The binder covers a mostly helical face of the POTRA domain of the cell division protein FtsQ from Alcanivorax borkumensis. This surface takes in a long helix, part of a second helix, the loops that follow them and the edge of a strand. The binder is an antibody Fv, and each chain is numbered sequentially rather than by an antibody scheme. All structures and outcomes here come from prediction, and nothing has been measured.

Target sequence: YPIRKVGVDGVTDVRRQQQIETALAALVREENYFSVPLEEIYQQSQGLSWVEEVSVRRQWPDTVVLTVEER

Starting design: VH: EVQLQQSGGELAKPGASVKMSCKSSGYTLAFDFMHWAKQAAGAGLEWIGYIMPSFGKTAYNAAFKGKATLAADKSSSTAYMAAAALTSEDSAVYYCARDDPEDSFYWGQGTTLTVSS VL: DVLMTQAPLTLPVSLGDQASISCRSSQALTTGFGTDVLEWYLQKPGQSPALLIYKASNRYSGVPDRFSGSGSGTDFTLKISRVEAEDLGVYYCFQLRYEPYTFGGGTKLEIK

Folding the sequences together gives this model.
């Protein structure tokens, strides 16, 4: 069950969107549905200065989605 | 303004190894990439790989696997590239470049490596 | 590997002219979200590369509006509406869609 898709919702700035999408893709490469480091992704995303809230979820069988509420 | 400070130029003999550094003036952030690129004299740019220091994640161009090793020290905001089994074909300027989620993108000034023939 | 082909290799211009540089990729750079992961860099003589354009058409902070990027999929263009002396150097396109990430061969913008 390799991860094949990443999604980033709620990021309005085009540069930030690109950077986060690229980062998630890198982090999930060679990961599977069960090995994705969701808690670490969540904790690190909360540390960004422009982020109010995040959620990170898996969508069966091959997708990870990061949803952001901007400040 | 964030800056990247790369270590000084290197002279090396064939078969030796070298380790060069790239220090960021800012903090290590989540999702930071430190990329490395090579530019031989009179040539274009070639991507070597990256390290994501916060996650310990690396990726390499296959052309540089076994040649280059990337590492990072988060506490000092410093990334490293080591190169082994040097030949004259490794002579080049080596750049680091940081991409981060706070809308920052920076290139270092380059480190010149000269491998004697 | 994604091959990035730039044209022309050398572009002689007069100051104030419009310049146009093309970049073609061997694979489409469009993500499933409809964005193209293509960047443009300028390397001035004796300097490090500097980011001009990201996501094919977005100017990086501090880049003058005389620079514009366009295109999608496999065909991309960088335009400079009125070339200034500070614009001279080598322009590279760079794709970040597929590892290994790859640069175009460069286009040298120079004075006639």
């Amino acid at each position: 069950y390799p991860i094949r898709k990443v999604g980033v919702d709620g990021v309005t700035d085009v540069r930030r969107q690109q950077q986060i999408e690229t980062a998630l893709a890198a982090l999930v490469r060679e990961e599977n549905y069960f090995s994705v480091p969701l808690e670490e992704i969540y904790q690190q995303s909360q540390g960004l200065s422009w982020v109010e809230e995040v959620s990170v979820r898996r969508q069966w069988p091959d997708t990870v989605v990061l949803t952001v509420e901007e400040r | 303004e964030v800056q990247l400070q790369q270590s000084g130029g290197e002279l090396a003999k064939p078969g030796a190894s070298v380790k060069m550094s790239c220090k960021s003036s800012g903090y290590t952030l989540a999702f930071d990439f430190m990329h490395w690129a090579k530019q031989a004299a009179g040539a274009g740019l070639e991507w070597i790989g990256y390290i994501m220091p916060s996650f310990g994640k690396t990726a390499y161009n296959a052309a540089f696997k076994g040649k280059a090793t990337l590492a990072a020290d988060k506490s000092s905001s410093t990334a490293y590239m080591a190169a082994a089994a040097l030949t004259s074909e490794d002579s080049a300027v080596y750049y680091c470049a940081r991409d981060d989620p706070e809308d920052s993108f920076y290139w270092g000034q380059g480190t010149t490596l000269t491998v004697s023939s | 590997d994604v091959l990035m082909t730039q044209a022309p290799l050398t572009l002689p211009v007069s100051l104030g002219d419009q310049a146009s540089i093309s970049c073609r990729s061997s694979q489409a750079l469009t993500t499933g979200f409809g964005t193209d992961v293509l960047e443009w860099y300028l390397q001035k003589p004796g300097q490090s590369p500097a980011l001009l354009i990201y996501k094919a058409s977005n100017r990086y902070s501090g880049v003058p509006d005389r620079f514009s990027g366009s295109g999608s999929g496999t065909d991309f263009t960088l335009k400079i509406s009125r070339v200034e002396a500070e614009d001279l150097g080598v322009y590279y396109c760079f794709q970040l869609r597929y590892e290994p990430y790859t640069f175009g061969g460069g286009t040298k913008l120079e004075i006639k």

Binder residues are marked heavy or light, and all others belong to the target. At the start, heavy Phe31, Phe33, Met52 and Phe55 cover a largely nonpolar patch around the target's Ala23 and Leu27. Heavy CDR-H3 reaches the target's Arg15, Gln19 and Leu48 to Trp50, while the light chain meets Val6, Val14, Arg15, Gln18 and Arg29. Each variant adds one mutation to the running best, initially the starting design, and is compared with it.

The first variant has alanine in place of light Val37, in CDR-L1, and is predicted to be deleterious. Valine only grazes the target's Gln18, and alanine keeps no steady contact. Heavy Asp99 gains a backbone hydrogen bond to Gln19 and light Phe33 reaches Glu21, so the contacts do not readily explain the result. The starting design remains the running best.

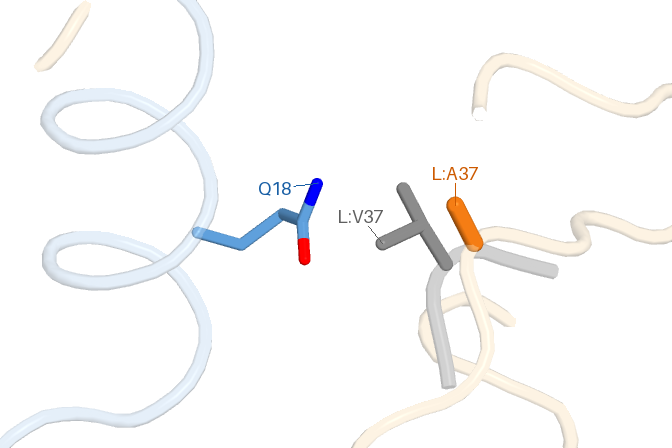
Alanine in place of light Val37 near target Gln18, with the old side chain gray, the new one orange and the target's residues blue. Each close-up shows one of several predicted models, with close polar atoms joined by dashes; the text counts only contacts that most of the models share.

Leucine in place of heavy Glu102, in CDR-H3, is predicted to destabilize the complex. Glutamate hydrogen-bonds to both the backbone and the side chain of the target's Ser49. Leucine has no polar group to do so and merely brushes Arg16 and Trp50. Neighboring heavy Pro101 also loses its hold on Leu48 and Trp50, which suggests that the glutamate anchors this part of the loop. Glu102 stays.

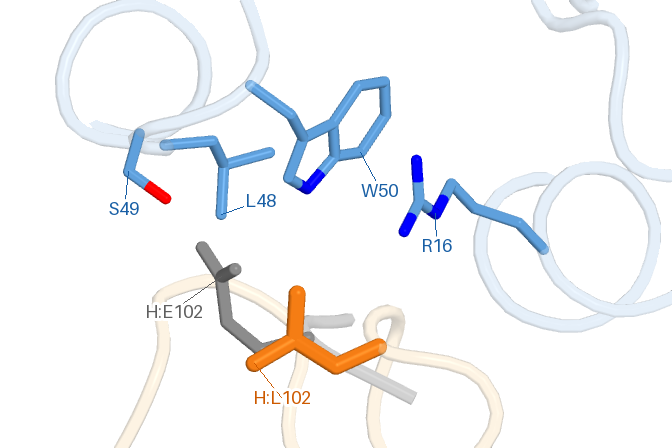
Leucine in place of heavy Glu102, with target Arg16, Leu48, Ser49 and Trp50.

With lysine in place of heavy Pro101, the variant is predicted to be damaging. Proline rests against the target's Gln19 and Leu48, and its backbone hydrogen-bonds to Trp50. Lysine engages only Gln19, partly through a hydrogen bond to its backbone, while heavy Phe31 loses its own bond to that residue. A compact, rigid ring probably suits this site between helix and loop better than a flexible, charged chain, and proline is retained.

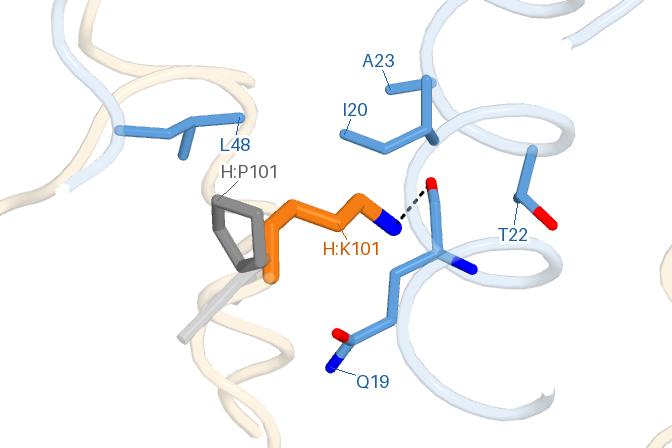
Lysine in place of heavy Pro101, with target Gln19, Ile20, Thr22, Ala23 and Leu48.

Methionine in place of heavy Asp32, in CDR-H1, is predicted to be beneficial. Aspartate makes only marginal contact with the target's Gln19, and methionine makes no steady contact at all. The gain appears elsewhere, as heavy Glu102 settles against Leu48 and Ser49. Any benefit is therefore likely to be indirect, perhaps from removing an unhelpful charge near the interface. This variant becomes the running best.

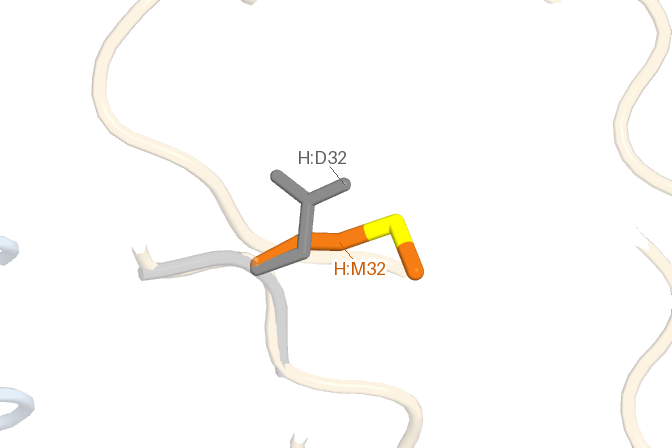
Methionine in place of heavy Asp32, with no target residue close enough to be drawn.

A variant with asparagine in place of heavy Lys57, in CDR-H2, is predicted to be deleterious. In the running best, lysine lightly touches the target's Ala26 and Arg29, whereas asparagine hydrogen-bonds to the Ala26 backbone. However, heavy Phe31 leaves Leu48, and light Phe33 leaves Val6 and Gly7. The new bond apparently does not repay that lost packing, and the mutation is dropped.

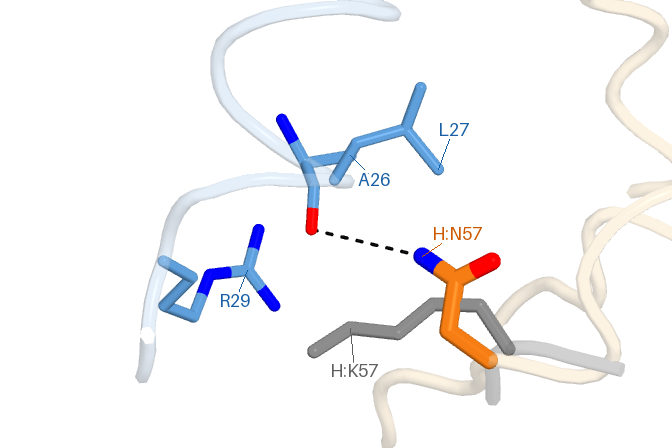
Asparagine in place of heavy Lys57, with target Ala26, Leu27 and Arg29.

Isoleucine in place of light Tyr54, a framework residue, is predicted to be neutral. Tyrosine lies against the target's Val14, Arg15 and Gln18. Isoleucine keeps Val14 and Arg15, and heavy Asp100 gains a backbone hydrogen bond to Arg15. Nonpolar bulk seems sufficient here, with no need for the ring or its hydroxyl. The running best keeps its tyrosine.

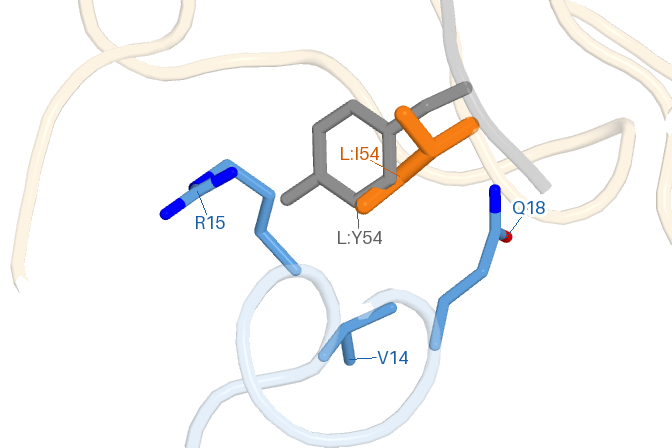
Isoleucine in place of light Tyr54, with target Val14, Arg15 and Gln18.

Serine in place of light Arg97, in CDR-L3, is predicted to stabilize the complex. Arginine has no steady target contact, and serine just reaches the target's Arg29. The larger change is in CDR-L1: light Gly32 forms a backbone-to-backbone hydrogen bond with Val6, and light Phe33 exchanges Gly7 for Ile3 and Arg4. Removing a long cationic side chain may let the light chain sit closer to this arginine-bearing surface. The mutation joins the running best.

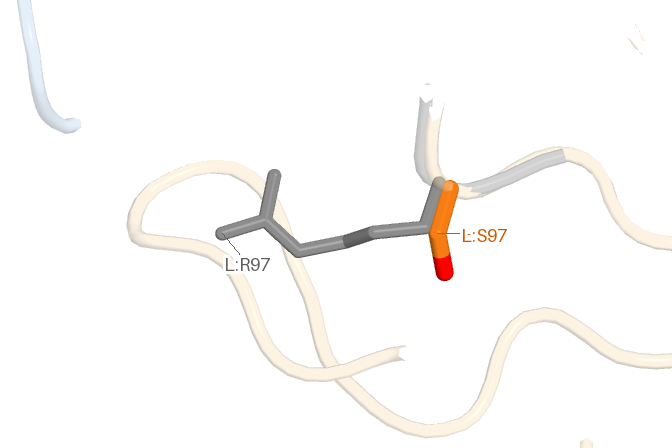
Serine in place of light Arg97, with no target residue close enough to be drawn.

The variant carrying threonine in place of heavy Asp100, in CDR-H3, is predicted to be advantageous. Aspartate only skims the target's Gln19, while the threonine's backbone hydrogen-bonds to it. Heavy Asp103 also no longer lies close to the like-charged Asp13 of the target. An uncharged residue may help this acidic loop find a better position. Thr100 is carried forward with heavy Met32 and light Ser97.

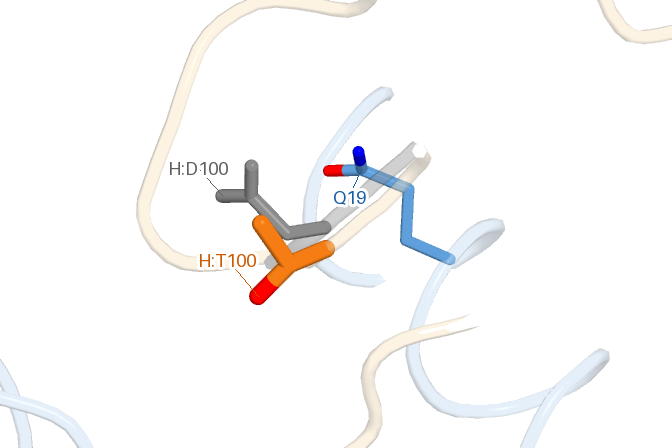
Threonine in place of heavy Asp100, with target Gln19.

Tryptophan in place of heavy Phe33, in CDR-H1, is predicted to be severely damaging. Both rings lie on the target's Thr22, Ala23 and Ala26, and the heavy chain even gains contacts with Leu24, Ile41 and Gln44. The light chain gives ground: light Phe33 loses Arg29, light Val37 loses Gln18, and light Lys55 loses its salt bridge to Glu21. The larger ring plausibly tilts the Fv on the helix and lifts the light chain. Phenylalanine stays.

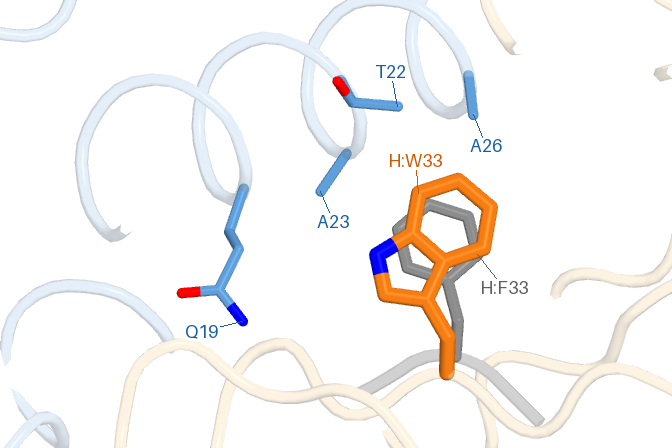
Tryptophan in place of heavy Phe33, with target Gln19, Thr22, Ala23 and Ala26.

Glycine in place of heavy Ser104, in CDR-H3, is predicted to be tolerated, with no net change. Neither residue steadily touches the target. Heavy Asp99 and Thr100 lose their hydrogen bonds to Gln19, heavy Phe31 gains one, and heavy Glu102 slips off Leu48. The partners of Gln19 thus appear somewhat interchangeable, so the Thr100 bond alone may not explain that mutation's benefit. The running best is unchanged.

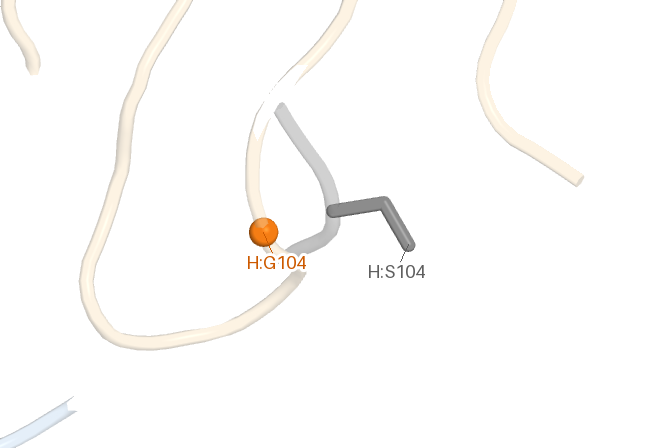
Glycine in place of heavy Ser104, with no target residue close enough to be drawn.

For phenylalanine in place of light Tyr101, in CDR-L3, the predicted effect is neutral. Tyrosine has a glancing contact with the target's Thr22, which phenylalanine does not maintain. The hydroxyl seems to contribute little, and the mutation is not adopted.

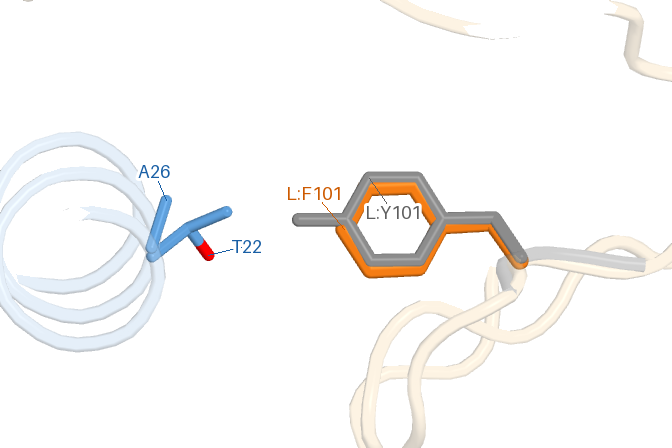
Phenylalanine in place of light Tyr101, with target Thr22 and Ala26.

Isoleucine in place of heavy Phe105, at the end of CDR-H3, is predicted neither to stabilize nor to destabilize the complex. Each side chain just brushes the target's Arg15, and heavy Glu102 loses its contact with Leu48 at no evident cost. This peripheral position appears to accept either hydrophobic shape. Phe105 remains.

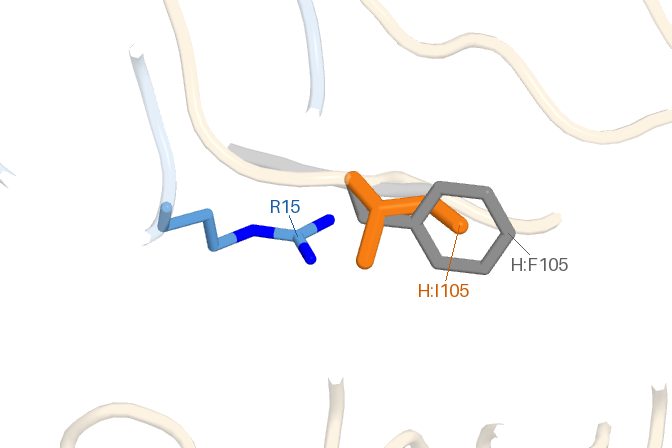
Isoleucine in place of heavy Phe105, with target Arg15.

Valine in place of light Thr30, in CDR-L1, is predicted to be neutral. The two are similar in shape, and neither makes steady contact with the target. Light Phe33 additionally reaches the target's Val28, without apparent benefit, so the running best stands.

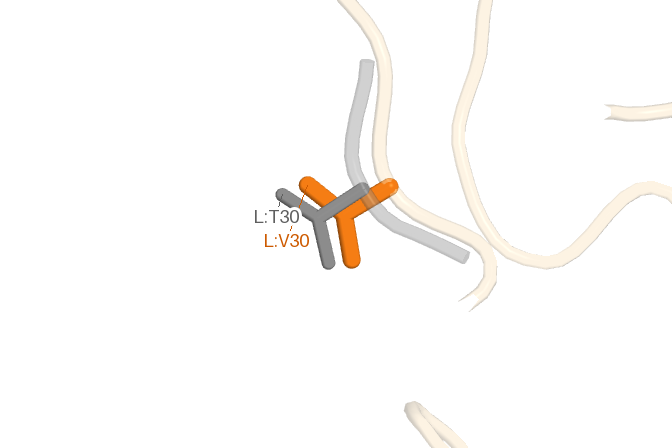
Valine in place of light Thr30, with no target residue close enough to be drawn.

In the same loop, glutamate in place of light Gly32 is predicted to destabilize the complex. Glycine pairs its backbone with that of the target's Val6 at the strand edge. Glutamate loses this hydrogen bond and leans on Arg4 without forming a salt bridge. Light Glu99 moves away from the like-charged Glu30, but that relief seems insufficient. Glycine's small size and flexibility probably allow the close backbone approach, and it is kept.

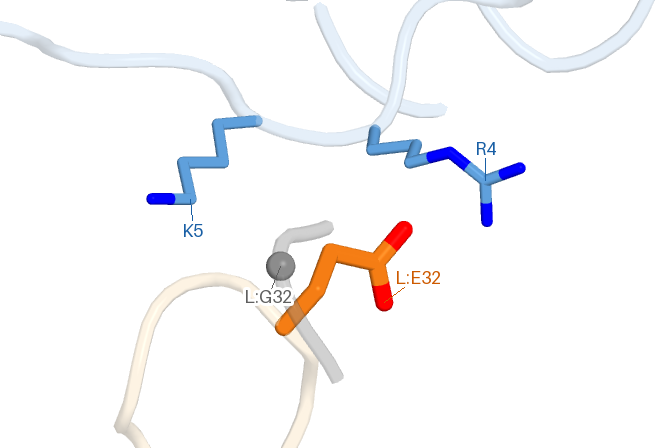
Glutamate in place of light Gly32, with target Arg4 and Lys5.

The variant with leucine in place of heavy Tyr50, in CDR-H2, is predicted to be deleterious. Both residues contact the target's Ala26, but with leucine, heavy Phe33 loses Ala26 and heavy Phe31 loses Leu48. New contacts with Ile41 and Gln19 do not appear to compensate. The tyrosine ring may brace the neighboring aromatic residues against the target, and it stays.

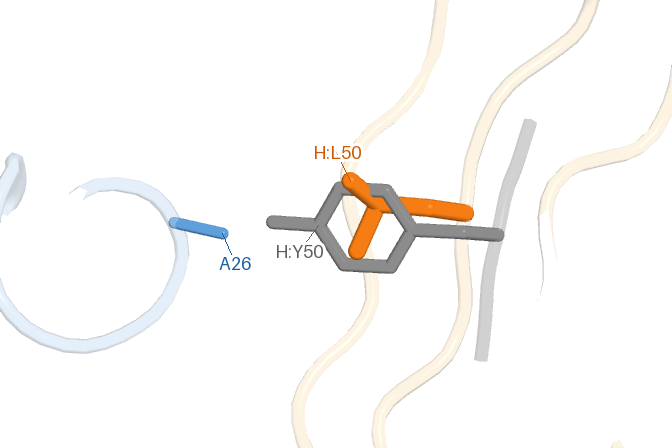
Leucine in place of heavy Tyr50, with target Ala26.

Serine in place of light Thr35, in CDR-L1, is predicted to be neutral. Neither residue holds a steady target contact, which fits the indifference to losing a methyl group. The mutation is not carried forward.

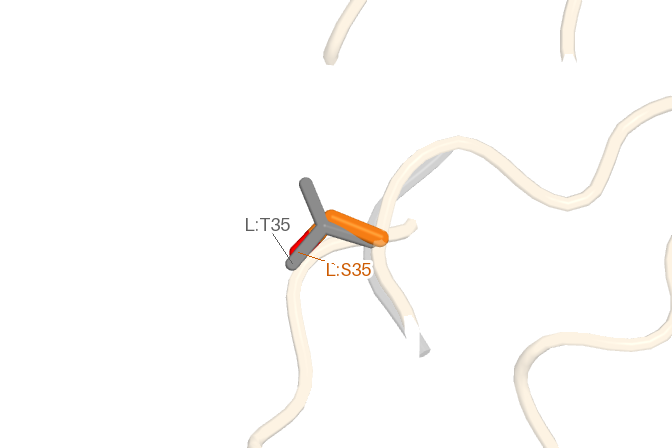
Serine in place of light Thr35, with no target residue close enough to be drawn.

The best design overall has methionine in place of heavy Asp32, threonine in place of heavy Asp100 and serine in place of light Arg97. It is predicted to be far more favorable than the starting design, and its interface is modelled with confidence.

Final design: VH: EVQLQQSGGELAKPGASVKMSCKSSGYTLAFMFMHWAKQAAGAGLEWIGYIMPSFGKTAYNAAFKGKATLAADKSSSTAYMAAAALTSEDSAVYYCARDTPEDSFYWGQGTTLTVSS VL: DVLMTQAPLTLPVSLGDQASISCRSSQALTTGFGTDVLEWYLQKPGQSPALLIYKASNRYSGVPDRFSGSGSGTDFTLKISRVEAEDLGVYYCFQLSYEPYTFGGGTKLEIK

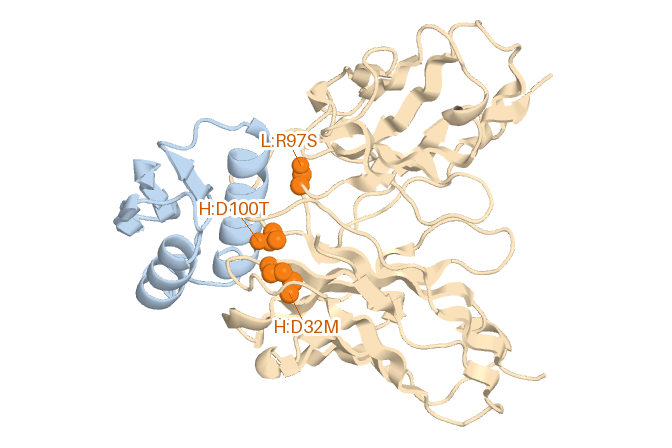
The final complex, with the target pale blue, the binder pale orange and the side chains that differ from the start as orange spheres.

For this target, the predictions favor an aromatic and nonpolar core over Thr22, Ala23, Ala26, Leu27 and Leu48, supplied by heavy Phe31, Phe33, Tyr50, Met52 and Phe55. Size appears to matter, since phenylalanine is preferred to tryptophan at heavy 33 and tyrosine to leucine at heavy 50. At the target's Leu48 to Trp50 loop, they favor the compact heavy Pro101 beside a hydrogen-bonding side chain, heavy Glu102. At the strand edge, light Gly32 pairs with the target's Val6 while light Phe33 covers the adjoining surface.

Around that core, the modelled salt bridges join heavy Asp99 and light Glu39 to the target's Arg15, light Glu99 to Arg29, and light Lys55 to Glu21, although no variant tests these binder residues directly. Light Val37 and heavy Lys57 are favored over the shorter residues tried, while light 30, 35, 54 and 101 and heavy 104 and 105 each tolerate a modest change.

All three retained mutations replace a charged residue that made little or no target contact with an uncharged one, so such positions are promising places to look. The predictions argue against extra bulk at heavy 33, a charged side chain at light 32 or heavy 101, and a local gain in contact that loosens the rest of the interface.